# Substitutions in a minibinder against a Clostridioides helix-turn-helix regulator

The target was a helix-turn-helix transcriptional regulator from Clostridioides.

Target sequence, possibly a single domain: MNLDRLKELRESRGYTQQMLSTYINMSTSTYNDKEKGKTSFKIEELEKIAKLLKFTKEEIFELLDLD

Starting binder sequence: SWADKLSKQEAKSELRKGADAIKKGGKRSEEIISRLRKVFKKRNVSDRRLEKFVEKLRKASDEEIDEIVALFVQVMGGSEFLRDILVEVKKAVN

Computed backbone of the complex, before any changes:
């Protein structure tokens, strides 16, 4: 997925990595590794992020490099 | 319908089958792409995005299949789009 775009969407909505990591029940260090592409997000984690950040269909296309 | 009751695991399995068929090429791949073109047109999604989606499926790892499923399931219009895709993939791969 487009992790740079994920970071941009998170920041533009005013969420820190700590706020997201708390919401999805992981350490901030673990979240940072995933957002940097060191490890992959699990399906359940991405679902929670998508629900929290309320991604639009167009933003999903961007996150999947389909724009 | 089947698509309305689709579990995440069923969605992953069906999408993986479609991706594998596209990777193999041939008549089955052409049928899947043709069916997906109808879905994309119905949902007012461009042919350029269809082409990118087909290429993404052709090269998809299991993690990339998970990302597609996870991201579309949680958003209005996205889950319907994903369900339309999976219905047509299932018809094509049986």
């Amino acid at each position: 997925m487009n992790l740079d775009r994920l970071k941009e969407l998170r920041e533009s909505r005013g969420y820190t990595q700590q706020m997201l990591s708390t919401y999805i029940n992981m350490s901030t260090s673990t979240y940072n590794d995933k957002e940097k592409g060191k490890t992959s997000f699990k399906i359940e984690e991405l679902e929670k992020i998508a629900k929290l950040l309320k991604f639009t269909k167009e933003e999903i296309f961007e996150l999947l490099d389909l724009d | 319908s089947w698509a309305d009751k689709l579990s995440k695991q069923e969605a992953k399995s069906e999408l993986r089958k479609g991706a594998d068929a596209i990777k193999k090429g041939g008549k089955r791949s052409e049928e899947i792409i043709s069916r997906l073109r109808k879905v994309f047109k119905k949902r007012n999604v461009s042919d350029r995005r269809l082409e990118k989606f087909v290429e993404k499926l052709r090269k998809a790892s299991d993690e990339e299949i998970d990302e597609i499923v996870a991201l579309f399931v949680q958003v209005m219009g996205g889950s319907e789009f994903l369900r339309d895709i999976l219905v047509e993939v299932k018809k094509a791969v049986n």

All structures and binding effects below came from computational prediction, not from laboratory measurement.

## Round 1: M76L

Binder M76, in helix 4, had no steady contact with the target. Replacing it with leucine produced a large predicted gain, and the variant became the reference. L76 packed against target K57, as did binder F81, and binder K12 traded its contact with target I43 for a salt bridge to E47. Leucine, less flexible than methionine, probably settled more readily against the hydrocarbon stem of K57.

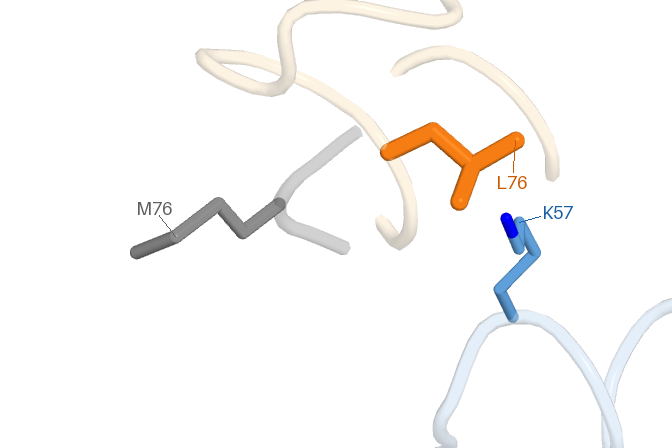
M76L beside target K57, with the old side chain gray, the new one orange and the target residue blue. Throughout, dashed lines are the polar contacts of just the one model drawn; a bond that most other predictions lack is treated as absent in the text.

## Round 2: A70H

Histidine replaced binder A70, a helix 4 residue resting against target E47. Predicted affinity decreased sharply, and alanine was kept. H70 touched target I43 as well as E47, but an added contact need not be favorable: the ring may have crowded a space suited to a methyl group.

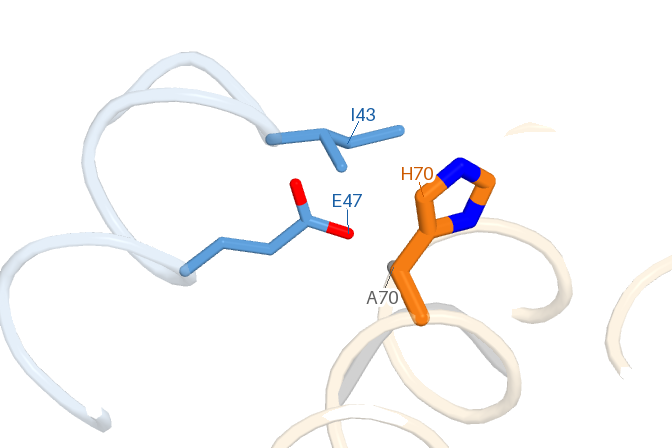
A70H with target I43 and E47.

## Round 3: E67W

Binder E67 in helix 4, which lay against target I43 and L46, became tryptophan. The substitution was predicted to be tolerated, with no clear benefit, so the reference stood. W67 reached target M1, L46 and L64, and binder R43 gained a backbone hydrogen bond to target K57. Any benefit from covering more nonpolar surface may have been offset by the cost of fitting so large a ring.

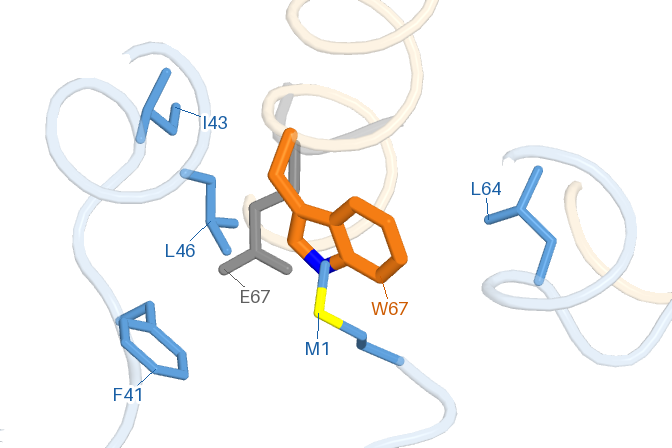
E67W among target M1, F41, I43, L46 and L64.

## Round 4: E67I

The same glutamate, still against target I43 and L46, was changed to isoleucine. Predicted affinity increased, and E67I joined M76L in the reference. I67 touched the same two residues, so the gain probably reflected better matched chemistry. A compact hydrocarbon can cover nonpolar neighbors without the cost of stripping water from a charged group.

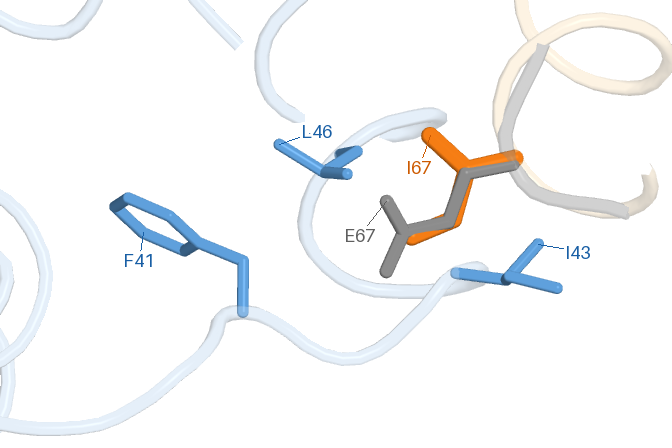
E67I near target F41, I43 and L46.

## Round 5: K52V

In helix 3, binder K52 leaned on target L66 and hydrogen-bonded to the backbone of D67. Valine in its place caused a large predicted loss and was not retained. V52 preserved the L66 contact but not the hydrogen bond. Lysine appeared to do two jobs, packing with its stem and bonding with its tip, and valine could do only the first.

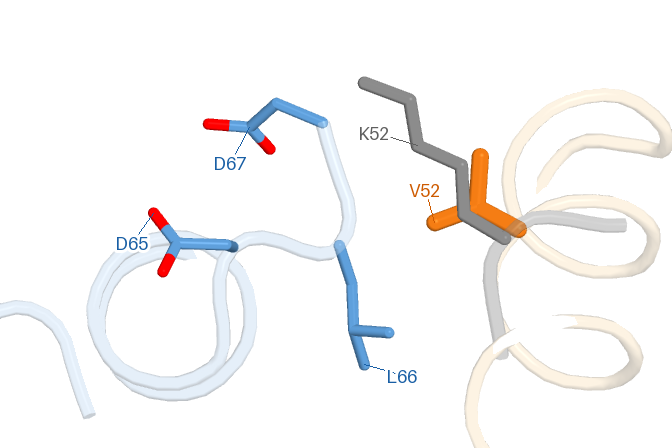
K52V alongside target D65, L66 and D67.

## Round 6: R49I

Isoleucine replaced binder R49 of helix 3, which had a salt bridge to target E58, a contact with F61 and a hydrogen bond to the L66 backbone. This was predicted to be very damaging, and the reference was unchanged. I49 touched target F61 and L66 but made neither polar link. Its shape, branched close to the backbone, may have packed too poorly to compensate.

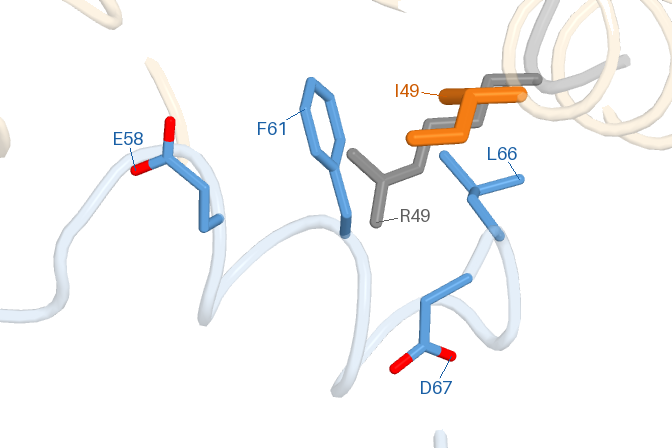
R49I with target E58, F61, L66 and D67.

## Round 7: K56Y

Binder K56, in helix 3, hydrogen-bonded to the backbone of target L64 and lay across L64 and L66. With tyrosine there, predicted affinity decreased steeply, so lysine stayed. Y56 retained only the L66 contact, and binder R49 lost its hydrogen bond to that residue's backbone. The rigid ring probably could not follow the target loop as the flexible lysine had.

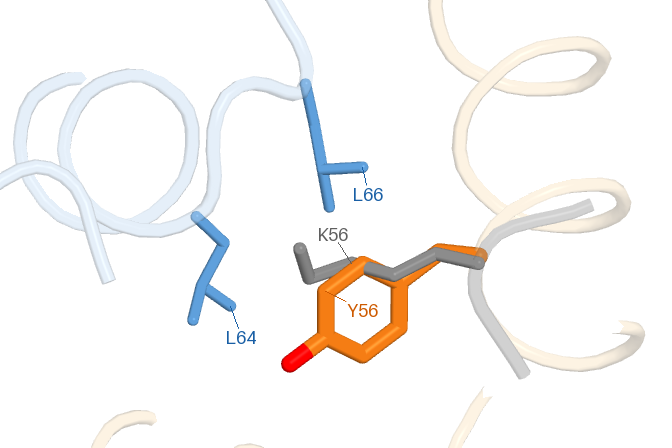
K56Y next to target L64 and L66.

## Round 8: L76Q

Glutamine was substituted for binder L76, the helix 4 residue against target K57. The result was a predicted loss, and leucine was retained. Q76 found no steady partner, and binder F81 also lost touch with K57. This suggested that the site favored nonpolar packing along the lysine over an amide of similar size.

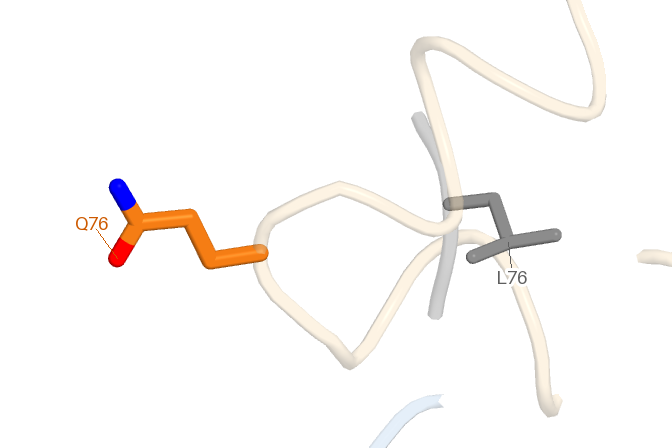
L76Q, with the old binder overlaid on the new pose and no target residue near enough to draw.

## Round 9: L71Q and Q74K

Two helix 4 residues changed together: binder L71, which touched target L46 and I60, became glutamine, and binder Q74, against target E47, became lysine. The pair was predicted to be severely damaging and was dropped. The variant could not be placed on the target with confidence, leaving its contacts unknown. Burying a polar amide among hydrophobic residues was a plausible cause, but neither substitution was tested alone.

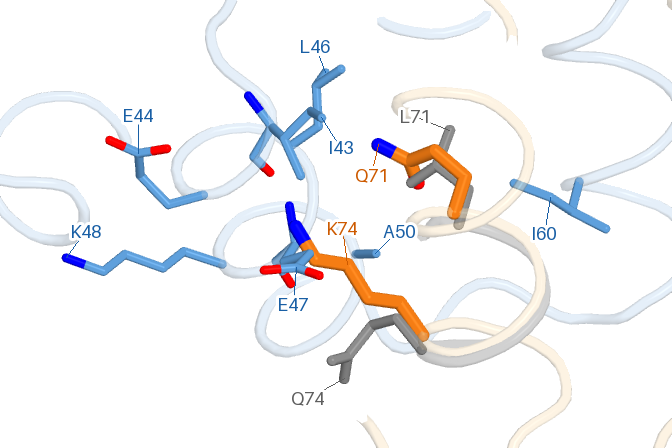
L71Q and Q74K overlaid on the earlier design's pose, with target residues including L46, E47 and I60.

## Round 10: E31D and E80P

Binder E31 in helix 2 became aspartate, and E80 in helix 5 became proline. Neither had been in steady contact with the target. Predicted affinity was essentially unchanged, and the reference remained. The new residues also made no lasting contact, which probably explained why even a proline was tolerated.

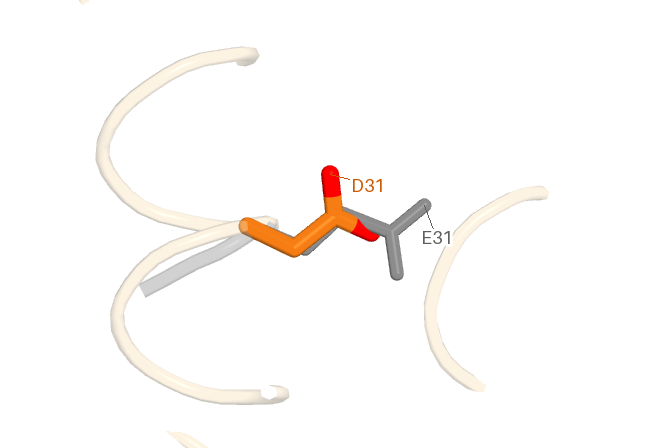
E31D, with no target residue within drawing distance.

## Round 11: R49M and Q74P

Methionine replaced binder R49, the helix 3 partner of target E58, F61 and L66, while proline replaced binder Q74, which met target E47 from helix 4. A large predicted loss followed, and neither was kept. M49 touched target F61 and L66 without arginine's polar links, and P74 touched target E47, A50 and K51. Proline lacks the backbone hydrogen that a helix uses for bonding and may have strained helix 4, though the two effects could not be separated.

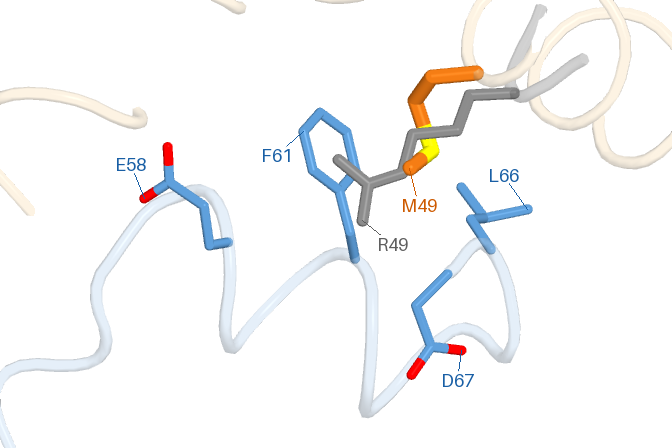
R49M near target E58, F61, L66 and D67.

## Round 12: A70K

Binder A70, on helix 4 against target E47, was changed to lysine. Predicted affinity decreased greatly, and the reference held. No reliable model of the complex emerged, so any pairing with E47 could not be assessed. Taken with A70H, the result suggested that limited room mattered more here than complementary charge.

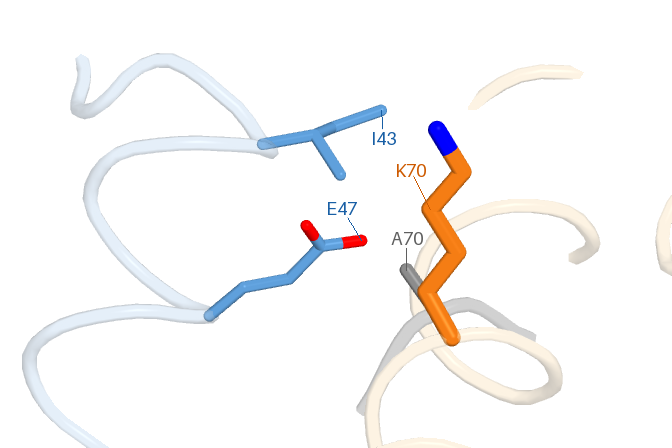
A70K beside target I43 and E47.

## Round 13: L76D

Aspartate took the place of binder L76, which rested on target K57. The substitution was predicted to be damaging and was set aside. Despite its opposite charge, D76 formed no steady contact with K57 or any other target residue. As with glutamine, the likely cost was the removal of leucine's nonpolar surface.

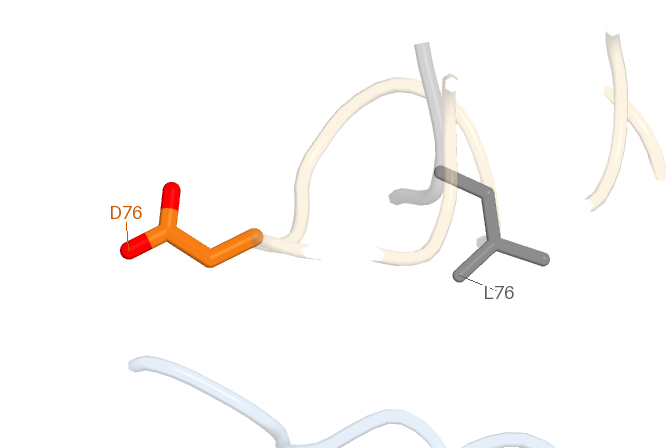
L76D, with the old binder superposed on the new pose and no target residue close enough to show.

## Round 14: K52L

Binder K52, which touched target L66 and bonded to the D67 backbone, became leucine. The predicted loss was large, and lysine was kept. L52 contacted both target residues but made no hydrogen bond. Since valine and leucine both maintained packing, the missing amino group was the likeliest shared cause.

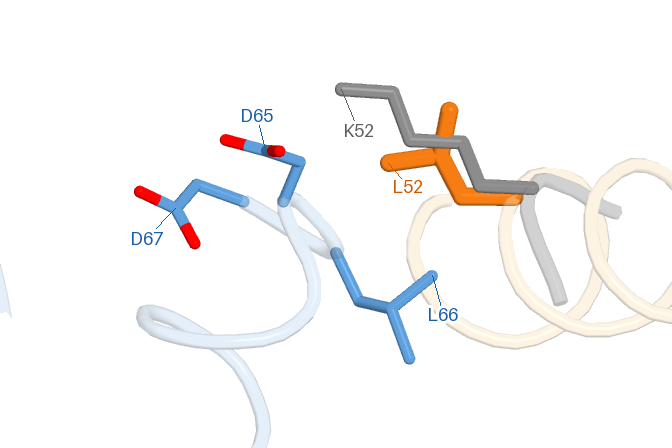
K52L with target D65, L66 and D67.

## Round 15: L76Q and F81Y

Glutamine again replaced binder L76, against target K57, this time with tyrosine replacing binder F81, which touched target K57 and F61 from helix 5. Predicted affinity decreased markedly, and the pair was discarded. Q76 only grazed K57, while Y81 kept both of the ring's contacts. L76Q alone had cost less, so the added hydroxyl probably contributed in this setting, although the contacts did not show how.

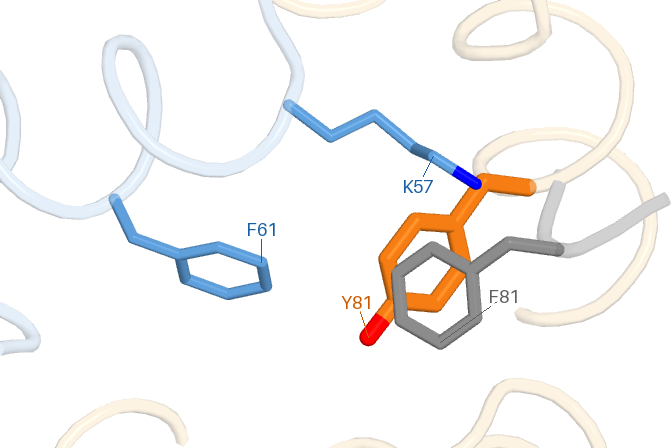
F81Y beside target K57 and F61.

## Round 16: V75A and L76F

In helix 4, binder V75, nestled against target F55, T56 and I60, became alanine, and binder L76, on target K57, became phenylalanine. The combination was predicted to be highly damaging and was not adopted. A75 reached only I60, and F76 touched K57 and I60, while binder L71 lost its I60 contact. Extra bulk at one position apparently did not replace packing removed next door, but the blame could not be divided.

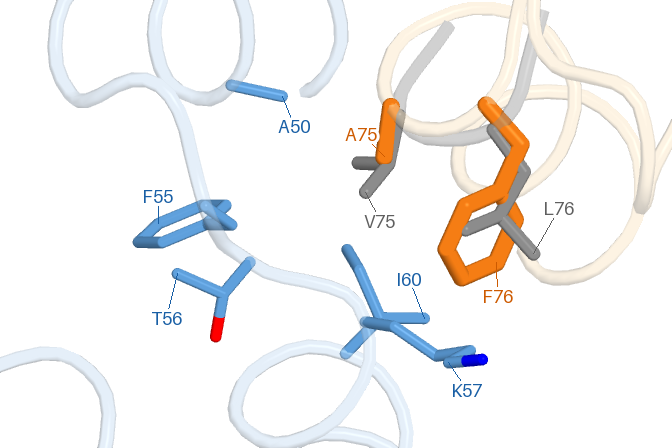
V75A and L76F among target A50, F55, T56, K57 and I60.

## Round 17: K12N

Binder K12, in helix 1, formed a salt bridge with target E47. Changing it to asparagine brought a large predicted loss, leaving the reference as it was. N12 had no steady target contact, and binder L76 came away from target K57. Asparagine was presumably too short to reach E47, and it offered no charge to attract it.

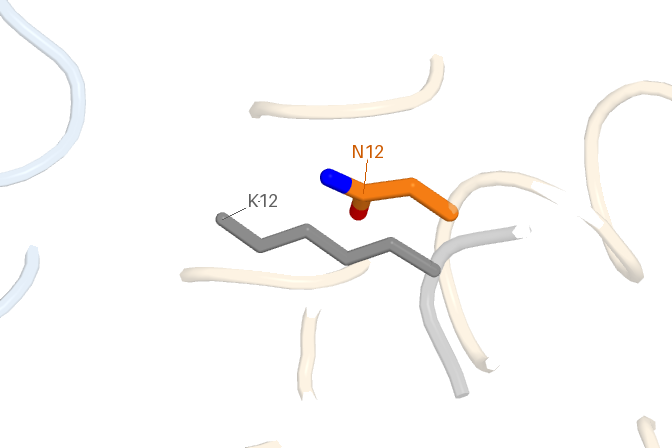
K12N, with the old binder aligned to the new pose and no target residue in drawing range.

## Round 18: R49L and F53L

Leucine replaced two binder residues in helix 3: R49, which engaged target E58, F61 and the L66 backbone, and F53, which touched target L66. The pair was predicted to be advantageous and became the reference. L49 packed against target F61 and L66, and L53 kept the L66 contact. Binder F72 gained contacts with target I60 and L66, while binder F81 left target F61.

Arginine's polar links were therefore dispensable in this setting, perhaps because the leucines allowed a better hydrophobic fit around L66. Isoleucine and methionine at position 49 had touched the same target residues as L49, so the difference could have come from leucine's shape, from F53L or from both.

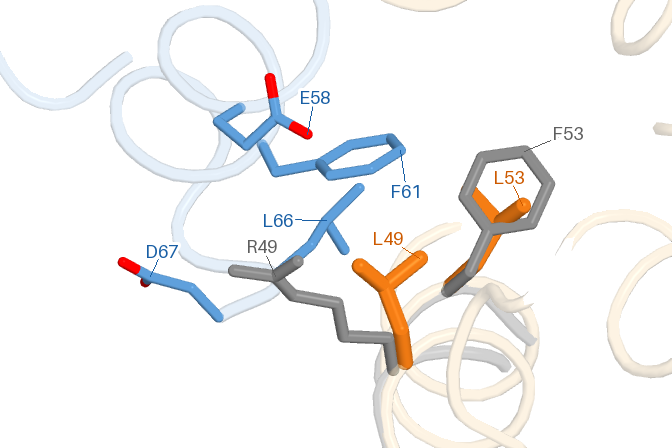
R49L and F53L with target E58, F61, L66 and D67.

## Round 19: K12Y and F72W

Binder K12, the helix 1 salt-bridge partner of target E47, became tyrosine, and binder F72, against target I60, L64 and L66 from helix 4, became tryptophan. Predicted affinity decreased, and neither was carried forward. Y12 made no steady contact, and W72 touched only target F61. The lost charge pair, the displaced ring or both could have been responsible.

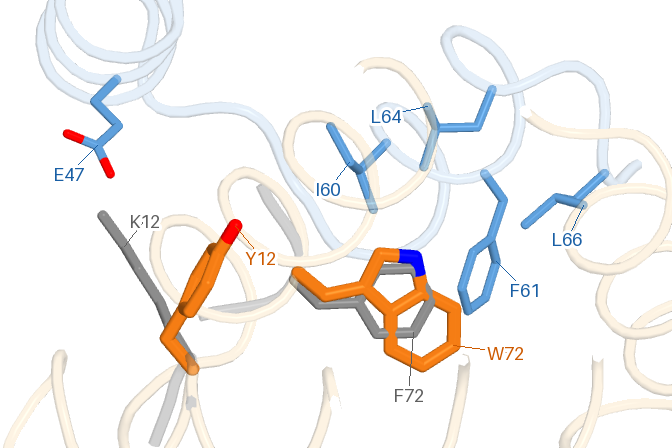
F72W and K12Y with target E47, I60, F61, L64 and L66.

## The resulting design and what the predictions favored

The best design overall was that of round 18. It carried R49L, F53L, E67I and M76L, and showed a large predicted gain over the start, with a confidently modelled interface.

Final binder sequence: SWADKLSKQEAKSELRKGADAIKKGGKRSEEIISRLRKVFKKRNVSDRLLEKLVEKLRKASDEEIDIIVALFVQVLGGSEFLRDILVEVKKAVN

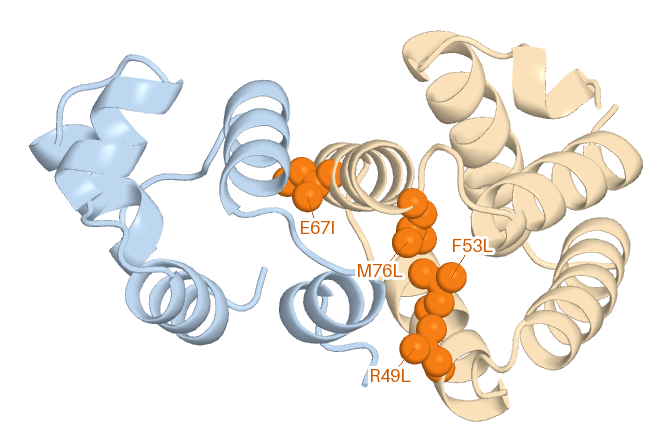
The whole final complex, with the target pale blue, the binder pale orange and the side chains that differ from the start as orange spheres.

The predictions favored a nonpolar face on binder helix 4: isoleucine at 67 against target I43 and L46, leucine at 76 against target K57, and a small alanine at 70. Binder L71, F72 and V75 completed that face, although they were changed only in paired substitutions. On helix 3, leucines at 49 and 53 were favored together, covering target F61 and L66.

Around this core, the predictions favored three binder lysines: K12 for its salt bridge to target E47, and K52 and K56 for packing on the target's C-terminal loop while bonding to its backbone.

The changes to avoid, by the same predictions, were replacing those lysines with uncharged residues, adding bulk at binder position 70, putting glutamine or aspartate at 76, and introducing isoleucine alone at 49. Proline at 74 and tyrosine at 81 were also suspect, on evidence from pairs only. Placing an opposite charge near target E47 or K57 did not help at binder positions 70 and 76, where a nonpolar side chain of suitable size was preferred.